What a bacterial acetyltransferase surface asks of a small binder

The target is a bacterial acetyltransferase of the GNAT family, enzymes that move an acetyl group from acetyl-CoA onto another molecule; the sequence used may be one domain of a larger protein.

Target sequence: MNIERVDYQNPTHAAAVIEMLNHYAEDPMGGGESLSENTRATLIQEMAKRPTVFSFIAWNEQGQAIGLVNCVEGFSTFAAKPLCNVHDIAVRDGYRGKGIAQQLFDAVKQEAATRGCCKLTLEVLSGNEPARLAYLKYGFKPYELDPEMGKAEFWEFKL

The site on this target is a mix of helix and loop. Its helices offer Gln102, Gln103, Asp106, Glu129, Arg132, Leu133, Leu136, Lys137 and Tyr138, and its loops offer Gly97, Gly99, Gly139, Lys141 and Pro142. So a binder meets positive charges, two acids, and some greasy surface between them. Every structure and every outcome here is computed, not measured.

The binder is a 64-residue miniprotein of three helices. At the outset, modelling finds no placement for it on the target that can be trusted. Each step tries one or more mutations on the current lead, which changes only when a step improves on it.

Starting binder: SPYELTREEQIERFRSAVEILADEGKTDDRIIKILVDDDPDGALSREVAEELIKENRERKARAQ

Backbone model:
């Protein structure tokens, strides 16, 4: 198994990112639907335009993609430092329990350190217990500013 | 490179997970299901999980 930084200009890498992300999107916890045709056609070029966006792929010995992580660099105002949001992390069916997610997180942590990031962040559905267990075992914790006020929520307004 | 944790480091992460899950109001049985029965790595025995849960409960009672 080999962990590699994605080169969005490499057609093999680009195809693997789309394939892995589409597989994740079809999972009930990822929304339960395939990526749209427009997303499949435009995603990689849009990611490539953004220096804050980066990815790693895990390859098996046969050269097949078995893991993906997509990250977006953000900013922590309280620390006055960048942060790294883990936007997607996915491991192919049949490869769970082999430490692939942990190795992807390690690659992200190394890259985040190079960028001067103060933390990694992620969002996870509260009902997604397998993902939550994996994150707890890696060392992630729910974010709480004041325990009496509860946990942070993620809200949206579409434009 | 070694992505291995020592056993003590692993246990500390499970101790933290127990505290988090208990603070969410999960029952002991639910915590054991999540951390033991559903763990694909099989890294934690039921006996150790029960000890961590008891430990957490005793710690919370003293801090009341």
């Amino acid at each position: 198994m080999n962990i590699e930084r994605v080169d969005y200009q490499n057609p093999t890498h680009a195809a693997a990112v789309i394939e892995m992300l589409n597989h994740y999107a079809e999972d009930p916890m990822g929304g339960g639907e395939s990526l749209s045709e427009n997303t499949r056609a435009t995603l990689i070029q849009e990611m490539a335009k953004r220096p804050t966006v980066f990815s790693f792929i895990a390859w098996n010995e046969q050269g097949q993609a078995i893991g993906l992580v997509n990250c977006v660099e953000g900013f922590s105002t309280f620390a006055a430092k960048p942060l790294c949001n883990v936007h997607d992390i996915a491991v192919r069916d049949g490869y769970r329990g082999k430490g692939i997610a942990q190795q992807l997180f390690d690659a992200v942590k190394q890259e985040a350190a190079t960028r001067g990031c103060c933390k990694l962040t992620l969002e996870v559905l509260s009902g997604n217990e397998p993902a939550r267990l994996a994150y707890l075992k890696y060392g992630f914790k729910p974010y709480e500013l004041d325990p009496e006020m509860g946990k942070a929520e993620f809200w949206e307004f579409k434009l | 490179s070694p992505y291995e944790l020592t056993r003590e480091e692993q246990i500390e992460r499970f101790r933290s997970a127990v505290e988090i899950l208990a603070d969410e109001g999960k029952t002991d049985d639910r915590i054991i299901k999540i951390l033991v029965d559903d763990d694909p790595d099989g890294a934690l025995s039921r006996e150790v999980a029960e000890e961590l849960i008891k430990e957490n409960r005793e710690r919370k009672a003293r801090a009341q």

What happens if a charge is reversed on the binder's second helix and another is merely reshaped on its third? The mutations are R30E/K60R. Result: the pair is predicted to be neutral, and the current lead stays. Neither version has a trustworthy placement, so no contact can explain the tie.

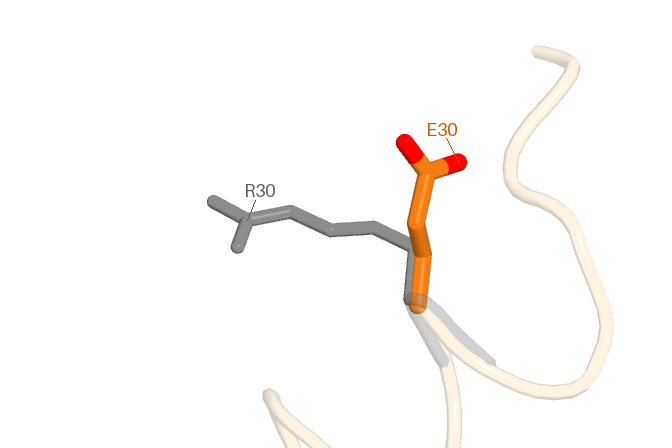
R30E, with the old side chain in gray and the new one in orange; no target residue is close enough to be drawn. Dashes in these pictures mark polar contacts in a single prediction; the description keeps to bonds found in a majority of the models.

What if the binder's Lys26, in the loop after helix 1, becomes aromatic while Arg30 loses its charge? This step is K26Y/R30Q. Result: it is expected to be a weaker binder, and the current lead stays. The placement is still unsettled on both sides of the comparison, so the cause remains open.

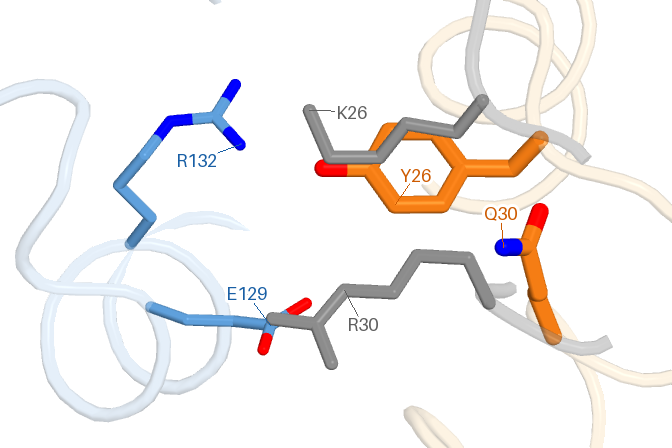
K26Y/R30Q, drawn with the target's Glu129 and Arg132.

Can two acids on the binder give way to bulkier, uncharged side chains? E24Y sits at the end of helix 1 and D41L in the loop after helix 2. Result: together they are predicted to impair binding, and the lead is unchanged. Again there is no reliable pose from which to draw a reason.

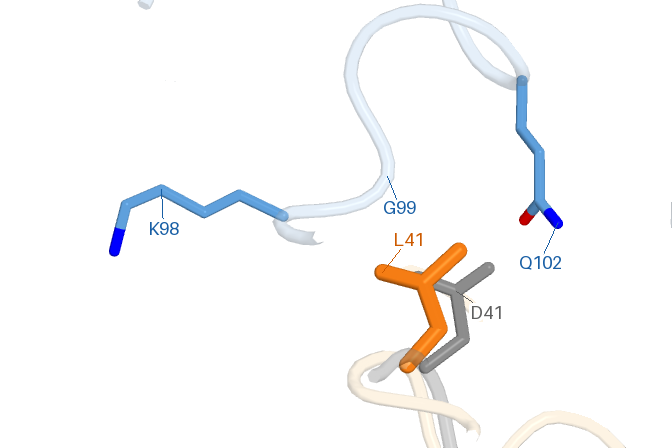
D41L, drawn with the target's Lys98, Gly99 and Gln102.

How much do two gentle changes on helix 1 matter? F14Y adds a hydroxyl to a ring, and E24D shortens an acid. Result: the step is predicted to be neutral, so the lead is kept. Both changes preserve the general character of the side chain, but without a dependable placement the contacts say nothing more.

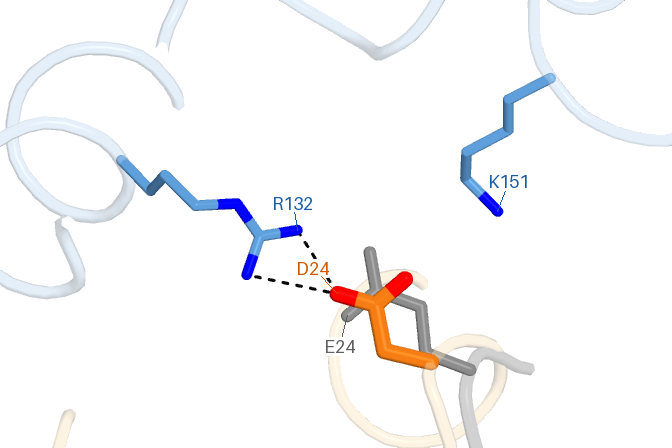
E24D, drawn with the target's Arg132 and Lys151.

What does a large aromatic ring do near the start of the chain, in place of a proline? The single mutation is P2F, in the binder's first loop. Result: it outperforms the lead in silico by a large margin and becomes the current lead. A confident placement now appears, in which Phe2 packs against the target's Lys137 while its backbone hydrogen-bonds to Gln102. The broad nonpolar ring probably offers packing surface that proline lacks.

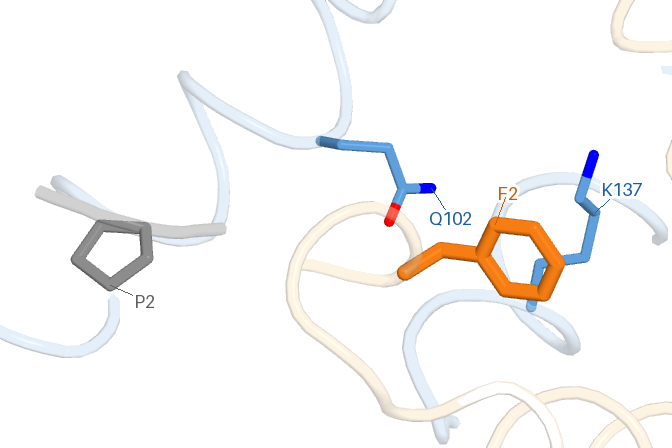
P2F, drawn with the target's Gln102 and Lys137.

Could that ring be exchanged for an acid, with a second phenylalanine made basic as well? The step is F2E/F14R. Result: it is predicted to be strongly deleterious, and the lead with Phe2 stays. In the lead both phenylalanines pack on the target's Lys137, and with both replaced the confident placement is gone. Swapping nonpolar rings for charged chains likely costs that packing, though this pair cannot say which loss matters more.

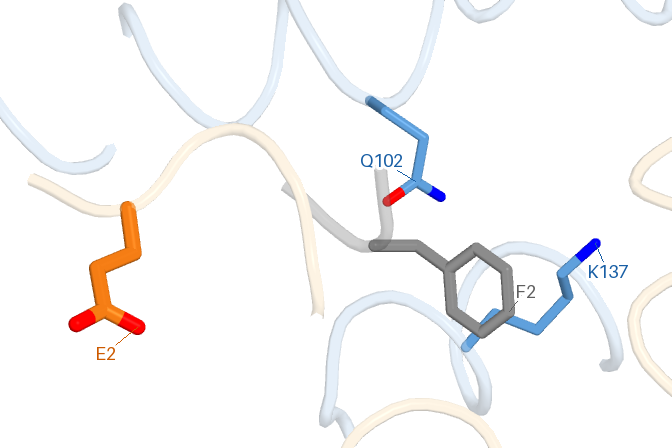
F2E, drawn with the target's Gln102 and Lys137.

Does position 14 on helix 1 need a ring at all? F14L, alone, tests it. Result: the mutation is predicted to be neutral, and the lead is retained. Leu14 packs on the target's Lys137 just as Phe14 does, which suggests that a nonpolar side chain is enough here without being aromatic.

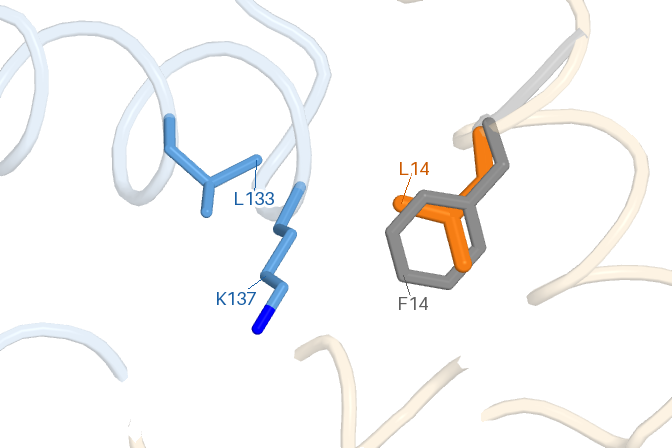
F14L, drawn with the target's Leu133 and Lys137.

Is the same true at position 2? F2L comes together with L21V, a slight trim on helix 1. Result: the pair is expected to be a far weaker binder, so the lead stands. Phe2 loses its packing on Lys137 and its backbone bond to Gln102, Leu21 loses a slight contact with the target's Glu129 and Arg132, and no confident pose remains. Leucine's smaller, ringless side chain may fill the spot poorly, but L21V shares the blame.

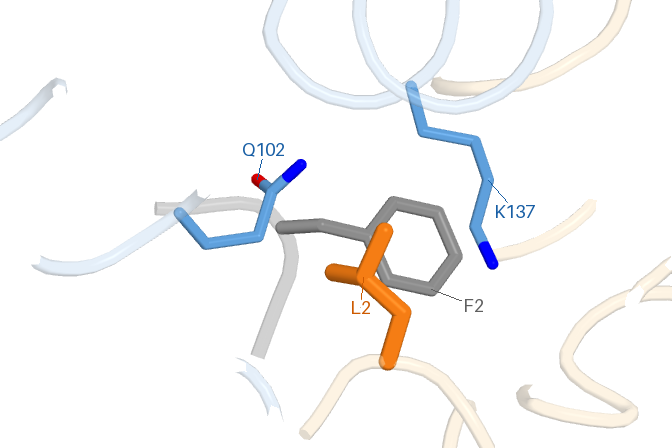
F2L, drawn with the target's Gln102 and Lys137.

Does the very first residue of the binder need a side chain? S1G removes it. Result: the mutation is predicted to impair binding, and the lead remains. Ser1 packs on the target's Gln102, and its backbone hydrogen-bonds to Asp106; Gly1 has only glancing contact with Gln102, Asp106 and Tyr138. With no side chain, glycine presumably has less to pack with.

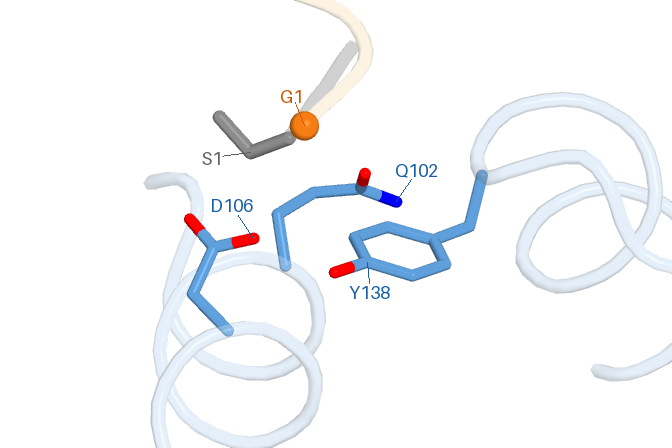
S1G, drawn with the target's Gln102, Asp106 and Tyr138.

What if an acid in the loop after helix 2 loses its charge but keeps its shape? D39N does this, alongside L21I on helix 1. Result: the two underperform in silico, and the lead is kept. Asp39 packs on the target's Leu133 and forms a salt bridge with Lys137; Asn39 keeps the packing but has only a hydrogen bond to Lys137. Position 21 loses its slight contact, while the binder's Arg30 gains a salt bridge with Glu129. Losing the charge pairing may be part of the cost, though L21I is not separated from it.

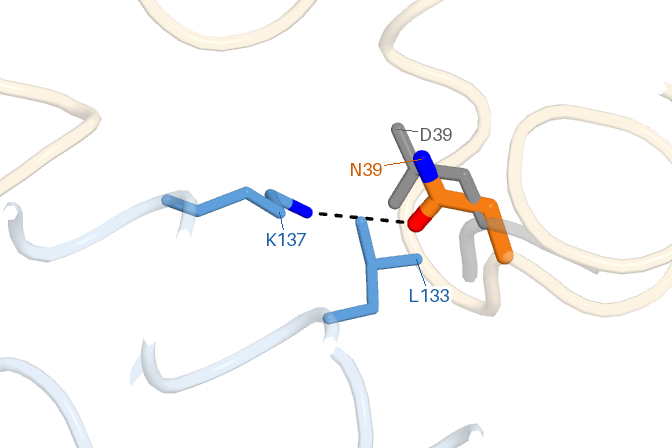
D39N, drawn with the target's Leu133 and Lys137.

Can helix 1 carry an acid at position 20, while Asp41 grows longer by one carbon? The step is I20E/D41E. Result: it is predicted to be severely deleterious, and the lead holds. Ile20 packs on the target's Pro142 and Asp41 pairs with Lys137; in the variant neither contact can be placed with confidence. A charged chain is a poor match for nonpolar Pro142, which may contribute, but the step does not isolate it.

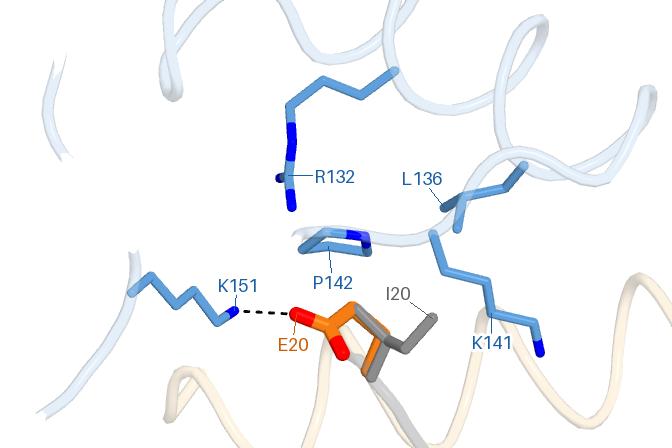
I20E, drawn with the target's Arg132, Leu136, Lys141, Pro142 and Lys151.

And if D41E is paired instead with a charge reversal at position 26? This is K26E/D41E. Result: the step is expected to hurt binding, and the lead stays. Lys26 has a salt bridge with the target's Glu129 but lies near the like-charged Arg132; Glu26 pairs with Arg132 instead. Glu41 keeps the bond to Lys137 and adds packing on Gly97, and the binder's Phe2, Ile20 and Leu21 pick up packing too, on Gln102 for the first and Leu136 for the others. The contacts, if anything richer, do not explain the decline.

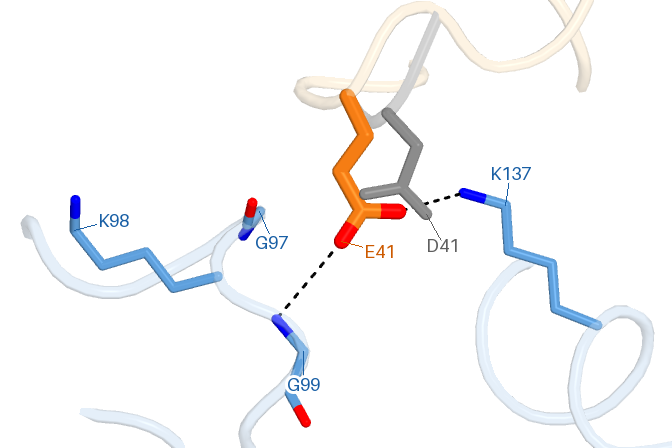
D41E, drawn with the target's Gly97, Lys98, Gly99 and Lys137.

What follows when Glu24 becomes greasy and Asp39 is lengthened? The mutations are E24L/D39E. Result: they are predicted to impair binding badly, and the lead is unchanged. Glu24 forms salt bridges with the target's Arg132 and Lys151, and Asp39 packs on Leu133 and pairs with Lys137; none of this survives in a reliable pose. Leucine cannot pair with those positive charges, a plausible part of the loss, but the two mutations are not told apart.

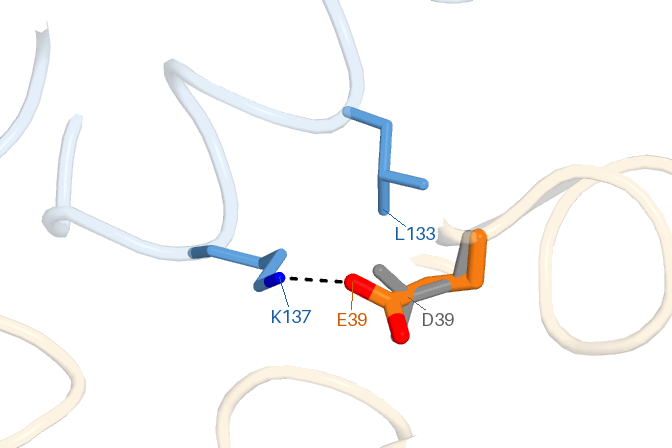
D39E, drawn with the target's Leu133 and Lys137.

Can two tyrosines serve where a lysine and an isoleucine now sit? K26Y is in the loop after helix 1, and I34Y is on helix 2. Result: the pair is expected to be a stronger binder and becomes the current lead. Lys26's salt bridge with Glu129 gives way to Tyr26's hydrogen bonds with Glu129 and Arg132. Ile34 packs only on Glu129, while Tyr34 packs on Glu129 and Leu133 and its side chain bonds to the backbone of both. Arg30 also gains a salt bridge with Glu129, though the binder's Asp38 now lies near that same acid. Tyrosine's mix of ring and hydroxyl probably suits this partly polar surface; the credit belongs to the pair.

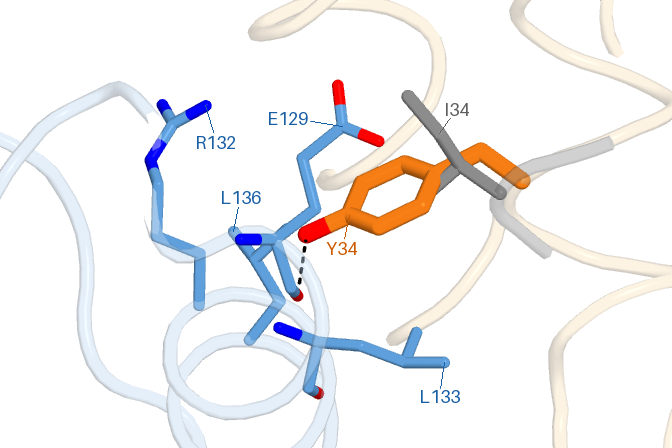
I34Y, drawn with the target's Glu129, Arg132, Leu133 and Leu136.

Is the rest of the first loop open to smaller or charged residues? Y3T/L5E asks. Result: the step is predicted to be heavily deleterious, so the lead with its two tyrosines stays. Tyr3 packs on the target's Gly99 and Gln102, and Leu5 grazes Lys137; the variant has no confident placement. Threonine is much smaller than tyrosine and likely covers less surface, but L5E may matter as well.

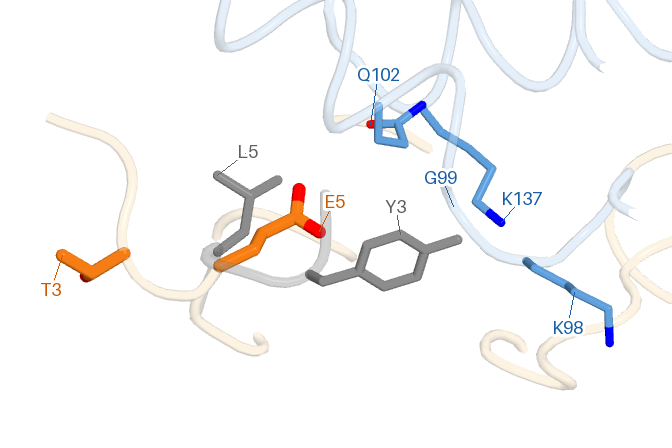
Y3T/L5E, drawn with the target's Lys98, Gly99, Gln102 and Lys137.

If tyrosine works elsewhere, does it work at position 2? F2Y, alone, adds just a hydroxyl to the ring. Result: it underperforms the lead in silico by a wide margin, and Phe2 is kept. The packing on Lys137 and the backbone bond to Gln102 can no longer be placed reliably. The added polar group may be unwelcome here, although the contacts do not show why so small a change costs so much.

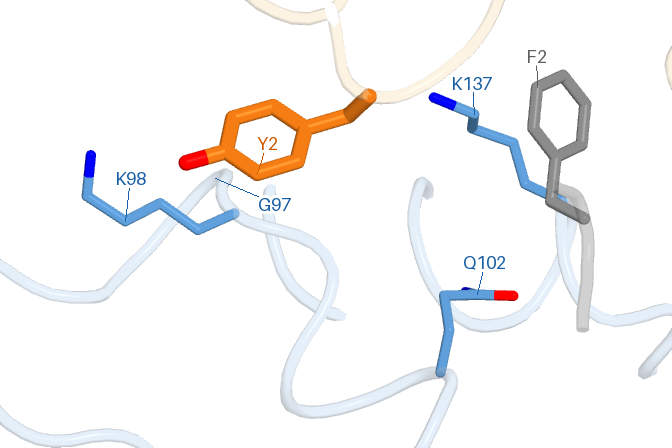
F2Y, drawn with the target's Gly97, Lys98, Gln102 and Lys137.

What do slightly larger side chains do at the chain's first residue and midway along helix 1? The step is S1N/A17I. Result: it is predicted to improve binding and becomes the current lead. Ser1 packs on Gln102 with a backbone bond to Asp106; Asn1 packs on both and hydrogen-bonds to Asp106. Ala17 packs on the target's Leu136, and Ile17 reaches Lys137 as well. Arg13 gains packing on Lys137 and Ile20 on Leu136, while Phe14 lets go of Lys137. Added bulk probably helps cover the surface, but the two mutations are not separated.

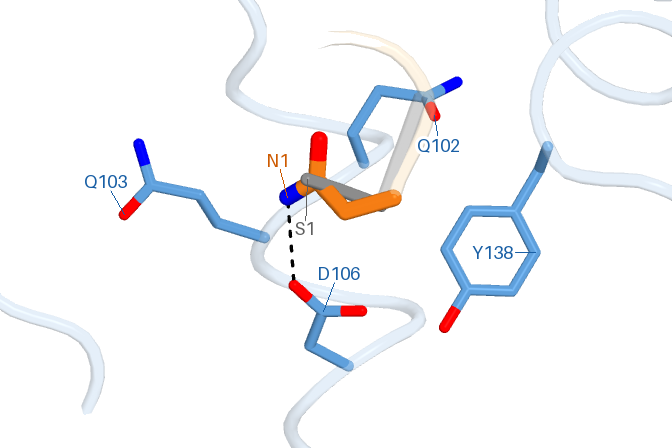
S1N, drawn with the target's Gln102, Gln103, Asp106 and Tyr138.

Can the polar pair at the end of helix 1 be made less polar? E24Q removes a charge and Y26I removes a hydroxyl and a ring. Result: together they are expected to make a far weaker binder, and the lead remains. Glu24's salt bridge with the target's Arg132 becomes a hydrogen bond from Gln24, and Tyr26's bonds to Glu129 and Arg132 shrink to a faint touch on Arg132. Isoleucine's side chain cannot hydrogen-bond, which may explain part of the drop.

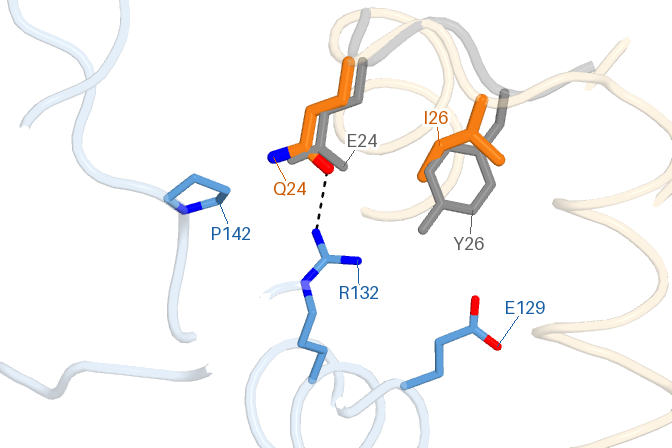
E24Q/Y26I, drawn with the target's Glu129, Arg132 and Pro142.

Now that the surroundings have changed, can position 2 take an acid by itself? F2E is tried alone. Result: the mutation is predicted to be strongly deleterious, and the lead is kept. Glu2 makes no lasting contact in place of Phe2's packing on Lys137 and backbone bond to Gln102. Phe14 returns to Lys137, but Asn1 loses its packing on Gln102; Glu4 also moves away from the like-charged Asp106. Glutamate's negative charge apparently cannot replace the nonpolar ring, even beside a lysine.

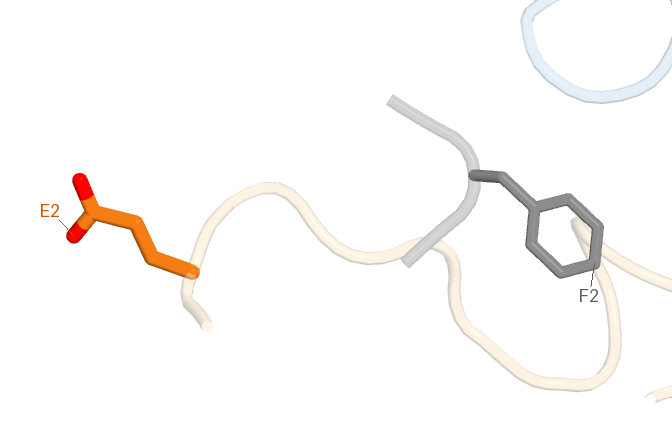
F2E, with the old binder laid onto the new pose; no target residue is close enough to be drawn.

The overall best is therefore the lead that carries P2F, K26Y, I34Y, S1N and A17I. It is predicted to be a far stronger binder than the starting design, with a confident modelled interface.

Final binder: NFYELTREEQIERFRSIVEILADEGYTDDRIIKYLVDDDPDGALSREVAEELIKENRERKARAQ

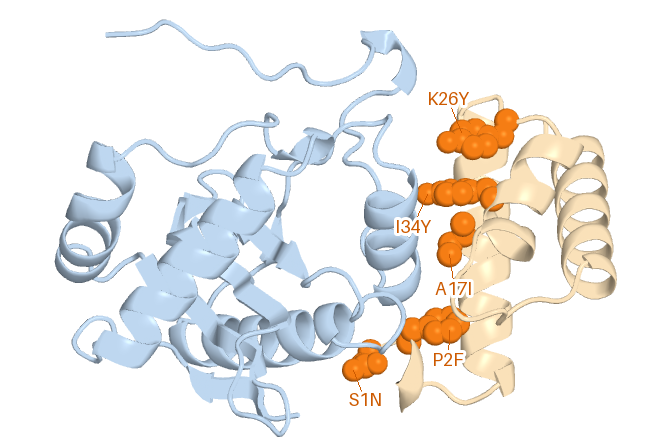
The whole final complex, target in pale blue and binder in pale orange, with the side chains that differ from the start as orange spheres.

What, then, does this target want from a binder? The predictions favor, above all, phenylalanine at position 2, against the target's Lys137 and Gln102. Tyrosine and glutamate each fail there alone, and leucine fails in company with L21V. Beside it, position 1 favors a side chain over bare glycine, with asparagine part of a winning pair, and Tyr3 appears worth keeping for its packing on Gly99 and Gln102.

Along helix 1, the predictions favor nonpolar side chains at 17 and 20, facing Leu136 and Pro142, and advise against an acid at 20, though that was tested only in a pair. Position 14 is more forgiving: leucine does as well as phenylalanine there.

Around Glu129 and Arg132, they favor tyrosine at 26 and 34, and an acid at 24 to meet Arg132. Arg30 pairs with Glu129 in the final model, but replacing it was tried only before any confident placement existed. Opposite Lys137, aspartates at 39 and 41 look best kept: asparagine or glutamate at 39, and glutamate at 41, all appear in losing steps, though always with a partner mutation. Finally, Glu4 near Asp106 and Asp38 near Glu129 set like charges close together; neither has been changed here, so whether relieving them helps is an open question.